Biochemist: The target is the Rieske iron-sulfur subunit of the cytochrome bc1 complex from Actinomycetota, and the design is a 65-residue minibinder.

Target: MSLSSAPEESPGGVSLSRRQLLAAGAAGAASAAAVAAGTAEAGRVSGYPRLRIIQLSKLQRNKAVKFNYPLEKQPNVLVDFGRPVPAGVGPNRSIVAYSRLCQHMGCEVEYRPFARELNCPCHQTRYDPERKGSIIQGVAMQPLPRVLLEVRRGAVWAVGIDGLIYGYRSNLTPGDPVGG

Starting binder: QDFDDDIDLSDYDEFIYDEKNNHLIAIDEDGEEDRFPVSGAVIDPSTNELVFTDEDGTLWRYTKQ

Computed backbone of the complex, before any changes:
């Protein structure tokens, strides 16, 4: 007996693997548009996994929560500002998350809680997580990609990415991928 | 992030370990996948329990009811 189904090799359970076809098939069409709508009720963007980040009860105001998403080598940071911010989710519309790979050369940015900024140590680009990851100052040409969030089951979940993570042709393709 | 009392795995029918990404994949009866970051997971052959280690190194055991 398996954890979820009959122990014999029944073919009926194979329908679960068909769910991966939906993830692959949606790479094109609607994901960019759904990303623009990124609200608390948006749900999972087609093709992106739904990954639990942290329980709401464990969030501390203005304290960075690091996580990798959608792939292992794609670092991100979540911050709860405790007050409404653009693209914020949660009970106070205050929780946001951004890629930590700088858009200039892919150095890992760090959250500076005193300044409430994401800073790249390589060339000192400063990003504003309270203004959708926009550039405050520096050499980068693009805002940080935004991790789309959903509050569900008392936790914050990653459900998509708005933008292209530095160094990737697609956010869902591994870092040493096609051409790379 | 570790698991705690607020995590209820009883809503899921099946568990798969994605070693490449270090995710525990939990699949509900509708086939929807929820992923949890872990550092390892296995089915204990002697007890048929899901055994996994969270990102902090804490070991968890789950028996499906």
């Amino acid at each position: 007996m398996s954890l979820s189904s009959a122990p014999e090799e029944s073919p009926g359970g194979v329908s679960l693997s068909r769910r991966q076809l939906l993830a692959a098939g949606a790479a094109g069409a609607a994901s960019a548009a759904a990303v623009a709508a990124g609200t608390a009720e948006a749900g999972r963007v087609s093709g992106y996994p739904r990954l639990r980040i942290i329980q709401l009860s464990k969030l501390q105001r203005n304290k960075a929560v690091k996580f990798n998403y959608p792939l292992e080598k794609q670092p991100n940071v979540l911050v709860d500002f405790g007050r409404p911010v653009p693209a914020g989710v949660g009970p106070n519309r205050s929780i946001v998350a951004y890629s930590r790979l700088c858009q200039h050369m892919g150095c890992e940015v760090e959250y500076r809680p005193f300044a409430r900024e994401l800073n790249c140590p390589c060339h000192q680009t400063r990003y504003d997580p309270e203004r959708k990851g926009s550039i405050i100052q520096g050499v980068a040409m693009q805002p940080l990609p935004r991790v789309l969030l959903e509050v569900r089951r008392g936790a914050v979940w990653a459900v998509g990415i708005d933008g292209l993570i530095y160094g990737y042709r697609s956010n869902l393709t591994p870092g040493d991928p096609v051409g790379g | 992030q570790d698991f705690d009392d607020d995590i209820d795995l009883s809503d899921y029918d099946e568990f798969i370990y994605d070693e490449k990404n270090n995710h525990l994949i939990a699949i509900d009866e509708d086939g929807e996948e929820d992923r949890f970051p872990v550092s390892g997971a296995v089915i204990d052959p002697s007890t048929n329990e899901l055994v996994f280690t969270d990102e902090d190194g804490t070991l968890w055991r789950y028996t499906k009811q």

Where does it sit?

Structural biologist: Along a target strand around Leu51 and Arg52, in an arginine-rich patch. Binder Arg35 makes backbone hydrogen bonds with target Arg50 and Arg52, while binder Asp34 forms salt bridges with target Arg50, Arg152 and Arg153. Every structure and binding effect here is computed, not measured.

Biochemist: Each trial builds on the best design so far, the reference. We begin with E14L and F36Q. Binder Glu14, in strand 1, has no steady contact, and Phe36, in strand 3, rests against target Arg52 and Trp157. What happens?

Structural biologist: Computed binding goes down sharply, and no reliable pose emerges. Losing an aromatic ring between an arginine and a tryptophan could be costly, but either substitution may be responsible.

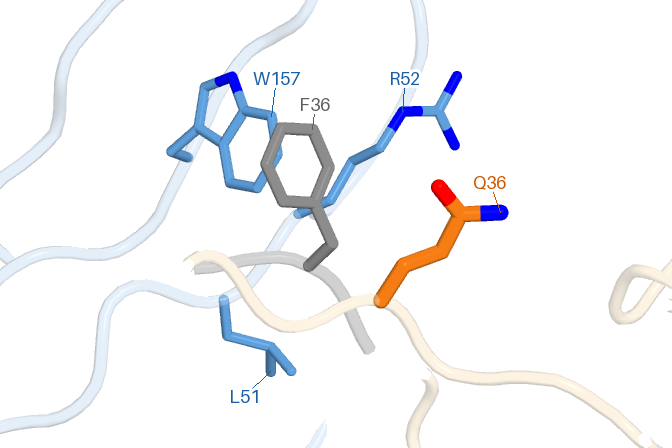
F36Q beside target Leu51, Arg52 and Trp157, with the old side chain gray, the new one orange and target residues blue. The close-ups each come from a single predicted structure, whose polar contacts are dashed; the text counts only contacts that most of the models share.

Biochemist: What about two loop substitutions, K20A and E55R? Binder Lys20 grazes target Glu72 and Pro174, while Glu55 has no regular partner.

Structural biologist: The pair is superior by the score and becomes the reference. Ala20 only brushes target Glu72, but Arg55 forms a salt bridge with it. The pose shifts, bringing binder Gln1 onto target Phe67 and binder Trp60 onto target Ser4 and Ser5. Replacing a negative charge with a positive one near a glutamate plausibly helps, though neither substitution is tested alone.

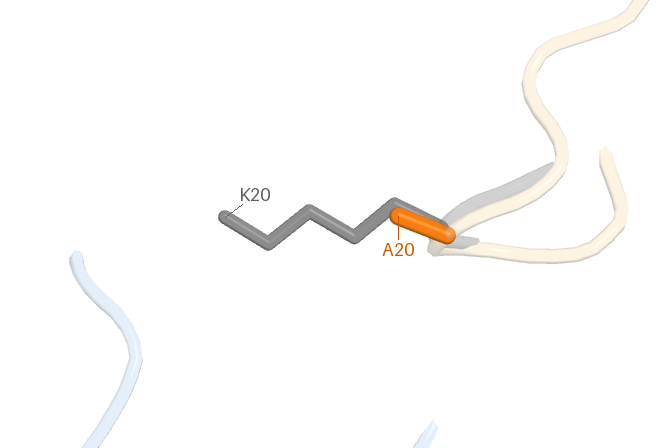
K20A, with the old binder overlaid on the new pose and no target residue near enough to draw.

Biochemist: Next come I7T and K64E, both in loops. Binder Ile7 packs against target Arg52, and Lys64 against target Met1.

Structural biologist: Computed binding goes down. Thr7 hardly reaches target Arg52, Glu64 just skims target Arg19, and binder Asp4 loses a salt bridge to target Arg52. Threonine may cover the arginine's hydrocarbon stem less well, although Glu64 could also contribute.

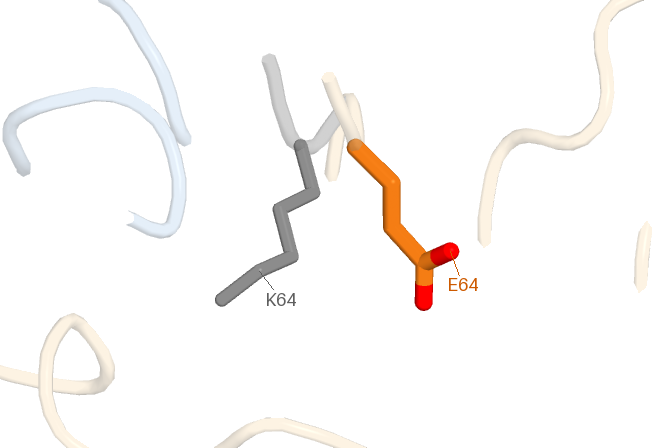
K64E, with no target residue close enough to show.

Biochemist: And the loop substitutions R55W and T63I? Binder Arg55 pairs with target Glu72, and Thr63 lightly touches target Met1.

Structural biologist: That variant is far inferior by the score. Neither new side chain finds a lasting contact, and binder Asp4 and Trp60 lose partners as the pose moves. Two added hydrophobic groups with nothing to pack against may favor a poorer arrangement.

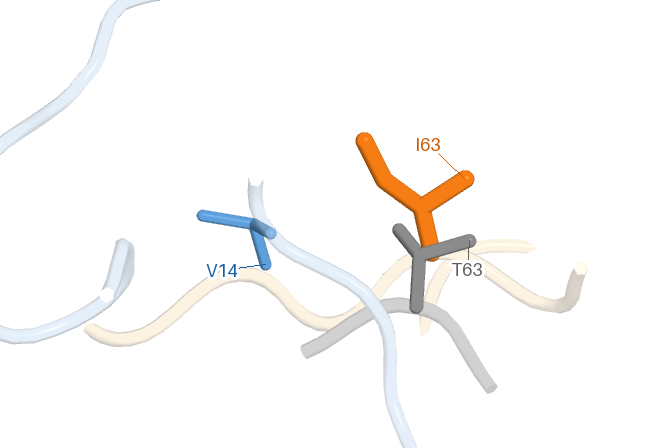
T63I near target Val14.

Biochemist: D11R reverses a loop charge. Binder Asp11 packs against target Arg153 and forms a salt bridge with it.

Structural biologist: Computed binding goes up, making this the reference. Arg11 still packs against target Arg153, now with like charges close together, and binder Pro37 leaves target Leu51. Arginines can stack their flat guanidinium groups, but the contacts don't really explain the gain.

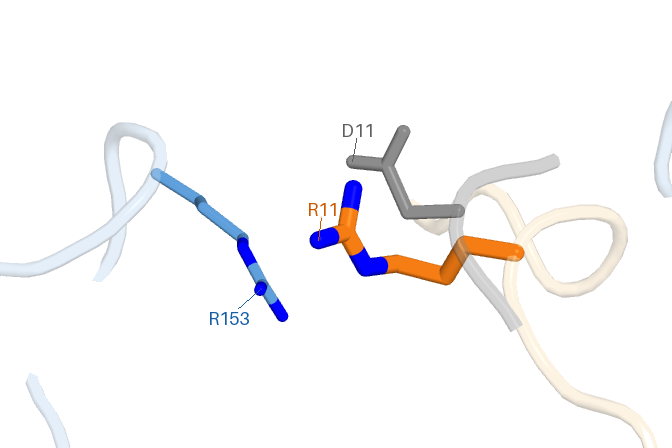
D11R beside target Arg153.

Biochemist: How do I7Y and K64L fare? Binder Ile7 lies on target Arg52, while Lys64 now has no steady partner.

Structural biologist: They are inferior by the score. The binder adopts a different pose, where neither new residue holds a contact. Tyrosine may be too bulky for isoleucine's place, but its effect can't be separated from the leucine's.

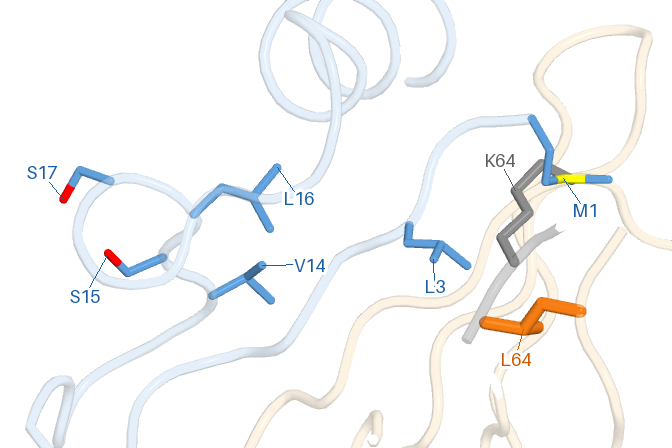
K64L with target Met1, Leu3 and Val14 through Ser17.

Biochemist: Then E14D with Y62S. Binder Glu14 grazes target Arg19, and Tyr62, in strand 6, packs against target Ser2.

Structural biologist: Computed binding goes down a long way. Asp14 only skims target Ser15 through Ser17 and Gln20, and Ser62 has no stable contact. Both substitutions put weaker strand formers into strands, so the binder's own sheet may suffer.

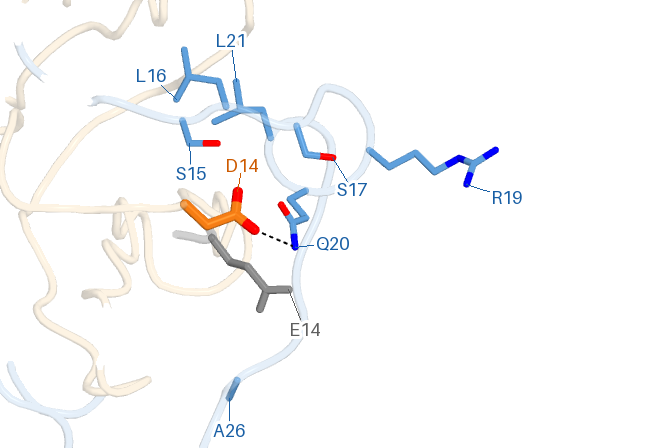
E14D near target Ser15, Leu16, Ser17, Arg19 and Gln20.

Biochemist: V42T changes a binder valine in strand 4 that has no regular target contact.

Structural biologist: Computed binding is about level, so the reference stays. Thr42 finds no partner either, and contacts gained elsewhere, including binder Glu32 with target Arg44, bring no net benefit. Threonine's similar branched shape probably suits the strand.

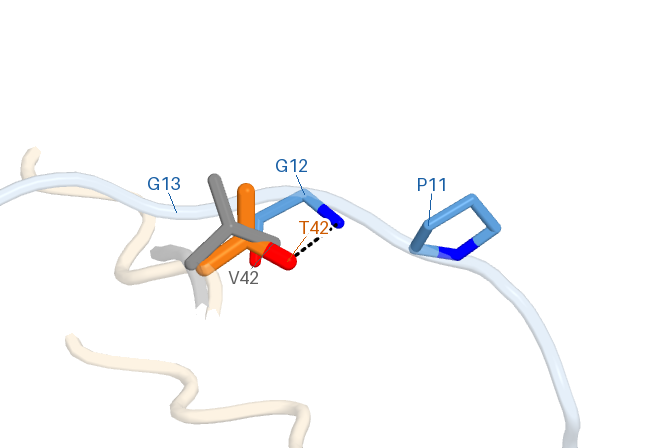
V42T near target Pro11, Gly12 and Gly13.

Biochemist: What of I16A with R55Q? Binder Ile16, in strand 1, has no steady target contact, and Arg55 has its bridge to target Glu72.

Structural biologist: Computed binding is essentially unchanged, and we keep the reference. Neither new residue holds a contact, while binder Pro37 returns to target Leu51. The bridge therefore looks dispensable, and its loss alone is unlikely to explain the drop with R55W and T63I.

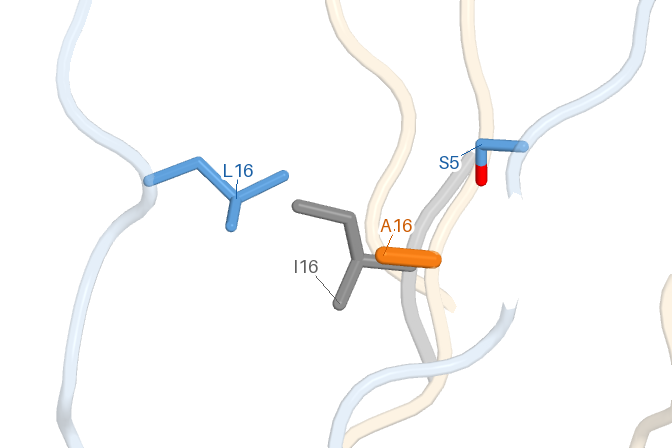
I16A near target Ser5 and Leu16.

Biochemist: Now F36N and E49D. Binder Phe36 sits against target Arg52 and Trp157, while Glu49, in strand 5, has no consistent partner.

Structural biologist: By the score, this is much inferior. Asn36 scarcely reaches either target residue, Asp49 remains unpartnered, and neighboring contacts rearrange. A small polar side chain probably can't replace the ring's broad packing surface. That fits the Gln36 variant too, though both carry a second substitution.

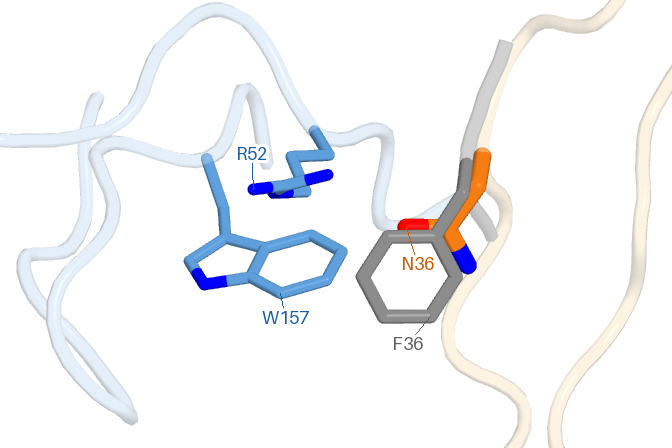
F36N beside target Arg52 and Trp157.

Biochemist: Q1D and K64M alter the binder's two ends. Gln1 rests on target Phe67, and Lys64 has no steady contact.

Structural biologist: Computed binding goes down. Asp1 merely brushes target Ile53, while Met64 packs against target Leu16, Ser17 and Arg18. The new packing may not repay the loss at target Phe67. However, every variant replacing Lys64 has declined, so the lysine itself may matter.

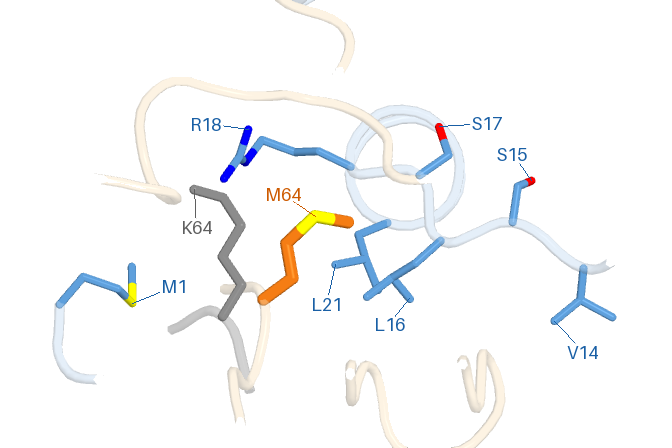
K64M with target Met1, Leu16, Ser17 and Arg18.

Biochemist: Suppose we combine D5E with R11D, restoring that aspartate. Binder Asp5, in a loop, grazes target Leu3, and Arg11 lies against target Arg153.

Structural biologist: The result is markedly inferior by the score. Glu5 has no stable contact, Asp11 only skims target Arg153 without recovering its salt bridge, and binder Arg55 parts from target Glu72. This agrees with the earlier preference for Arg11, although Glu5 may add to the loss.

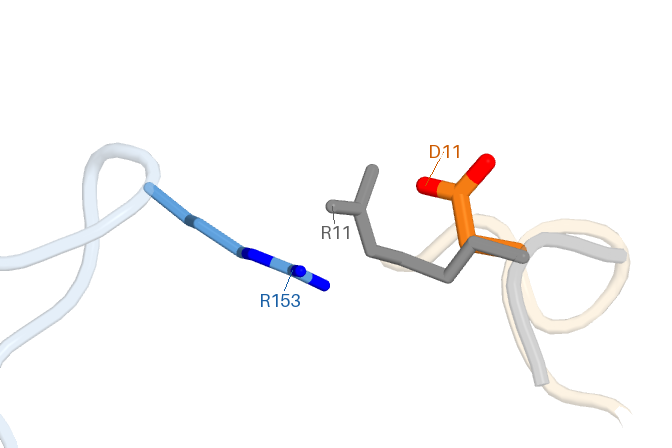
R11D beside target Arg153.

Biochemist: What does E14D do alone? Binder Glu14 has just its light touch on target Arg19.

Structural biologist: Computed binding goes down steeply. The pose shifts and Asp14 has no steady partner. This substitution could thus account for the earlier drop without Y62S. So faint a contact explains little, and I suspect an effect on the binder's strand, perhaps one specific to glutamate, since the leucine variant also fell.

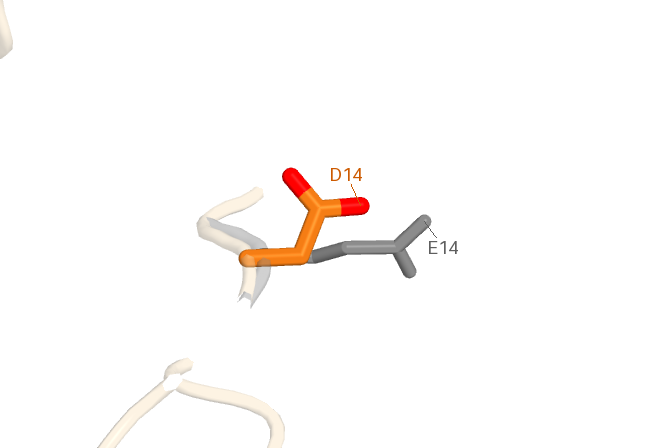
E14D, with no target residue within drawing range.

Biochemist: And I7V, trimming the binder isoleucine that lies on target Arg52?

Structural biologist: Computed binding holds about steady, leaving the reference in place. Val7 still packs against that arginine. Taken with the threonine and tyrosine variants, this suggests a compact, nonpolar side chain suits the spot.

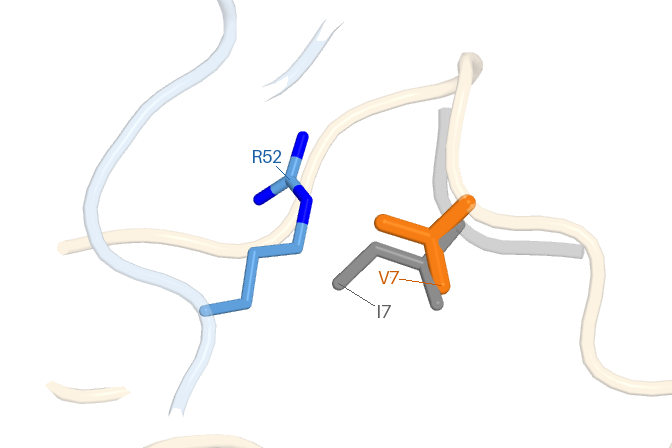
I7V beside target Arg52.

Biochemist: I16V makes the same trim at binder Ile16, which lacks a regular contact.

Structural biologist: It is comparable by the score and isn't carried forward. Val16 packs against target Arg19 and Gln20, while binder Asp4 loses its bridge to target Arg52. Given the alanine variant as well, this position seems tolerant of smaller side chains.

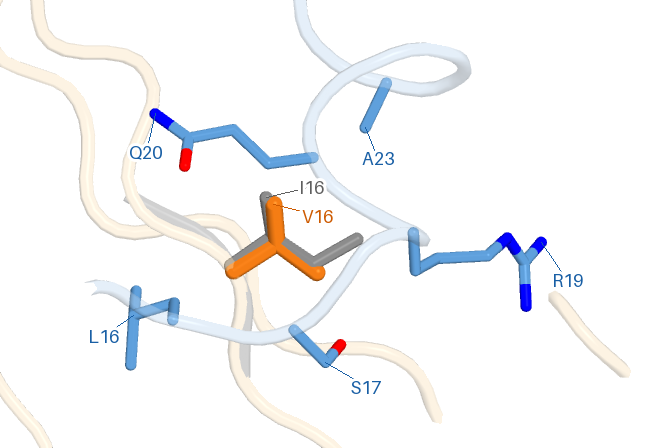
I16V near target Leu16, Arg19 and Gln20.

Biochemist: Next are Y12F and N21F, both in loops. Binder Tyr12 grazes target Arg153 and Trp157. Asn21 packs against target Leu71 and hydrogen bonds to the backbone of target Glu72.

Structural biologist: Computed binding goes down heavily, with no dependable pose to inspect. Phenylalanine's side chain can't make asparagine's hydrogen bond, which is a likely cause, but the missing tyrosine hydroxyl could matter too.

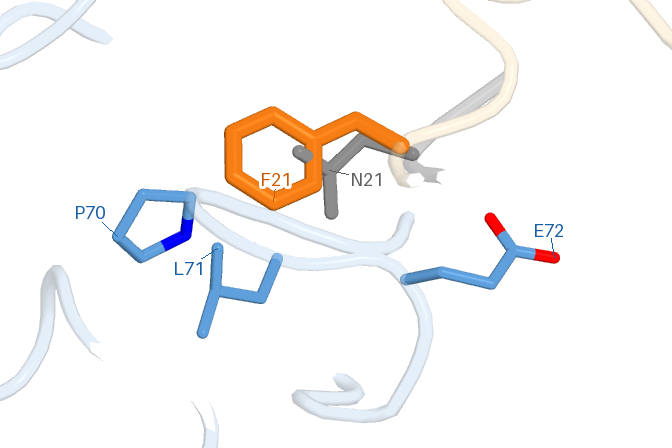
N21F overlaid on the earlier pose, beside target Pro70, Leu71 and Glu72.

Biochemist: What about D2N and F52I? Binder Asp2, in the opening loop, lightly touches target Arg52, and binder Phe52, in strand 5, packs against target Leu3.

Structural biologist: Computed binding goes up, and this becomes the reference. Asn2 only brushes target Arg52 and Ile53, and Ile52 has no steady contact. In the shifted pose, binder Gln1 hydrogen bonds to the backbone of target Asn68, and binder Asp5 and Asp6 form salt bridges with target Lys58. The benefit seems indirect, and neither substitution can take sole credit.

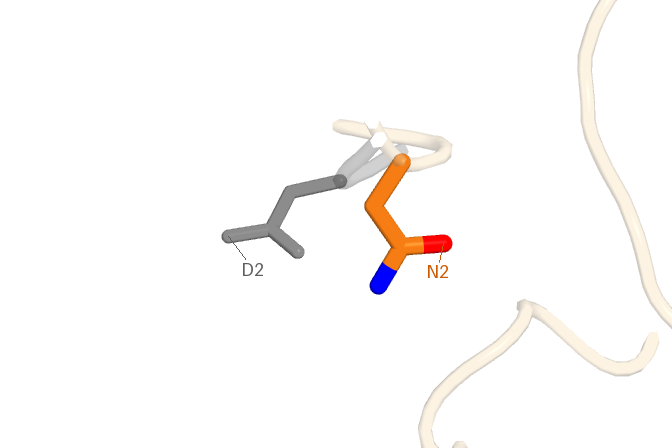
D2N, with no target residue near enough to appear.

Biochemist: Which design comes out best overall?

Structural biologist: That last one, carrying D2N, D11R, K20A, F52I and E55R. It is far superior to the start by the score, and its interface is confidently predicted.

Final binder: QNFDDDIDLSRYDEFIYDEANNHLIAIDEDGEEDRFPVSGAVIDPSTNELVITDRDGTLWRYTKQ

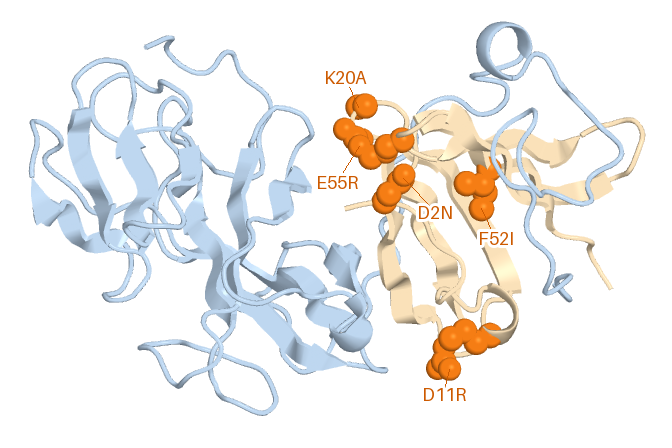
The whole final complex, with the target pale blue, the binder pale orange and side chains that differ from the start as orange spheres.

Biochemist: So what does this target want from a binder?

Structural biologist: The predictions favor a strand paired with the target backbone through binder Arg35, flanked by acidic Asp34 facing the arginine cluster and aromatic Phe36 against target Arg52 and Trp157. In the binder's opening loop, they favor Gln1 on target Phe67, aspartates at positions 4 to 6 around target Lys58, and isoleucine or valine at 7. Beside target Arg153, binder position 11 does better with arginine than aspartate, and binder Tyr12 supplies a hydrogen bond. Near target Glu72, the models support binder Asn21 for its backbone hydrogen bond, and arginine or glutamine at 55.

They argue against shortening binder Glu14, despite its minimal contact. Less certainly, since these come from paired substitutions, they disfavor small polar residues at binder position 36, aromatic rings at 7, 21 or 55, and replacing Lys64.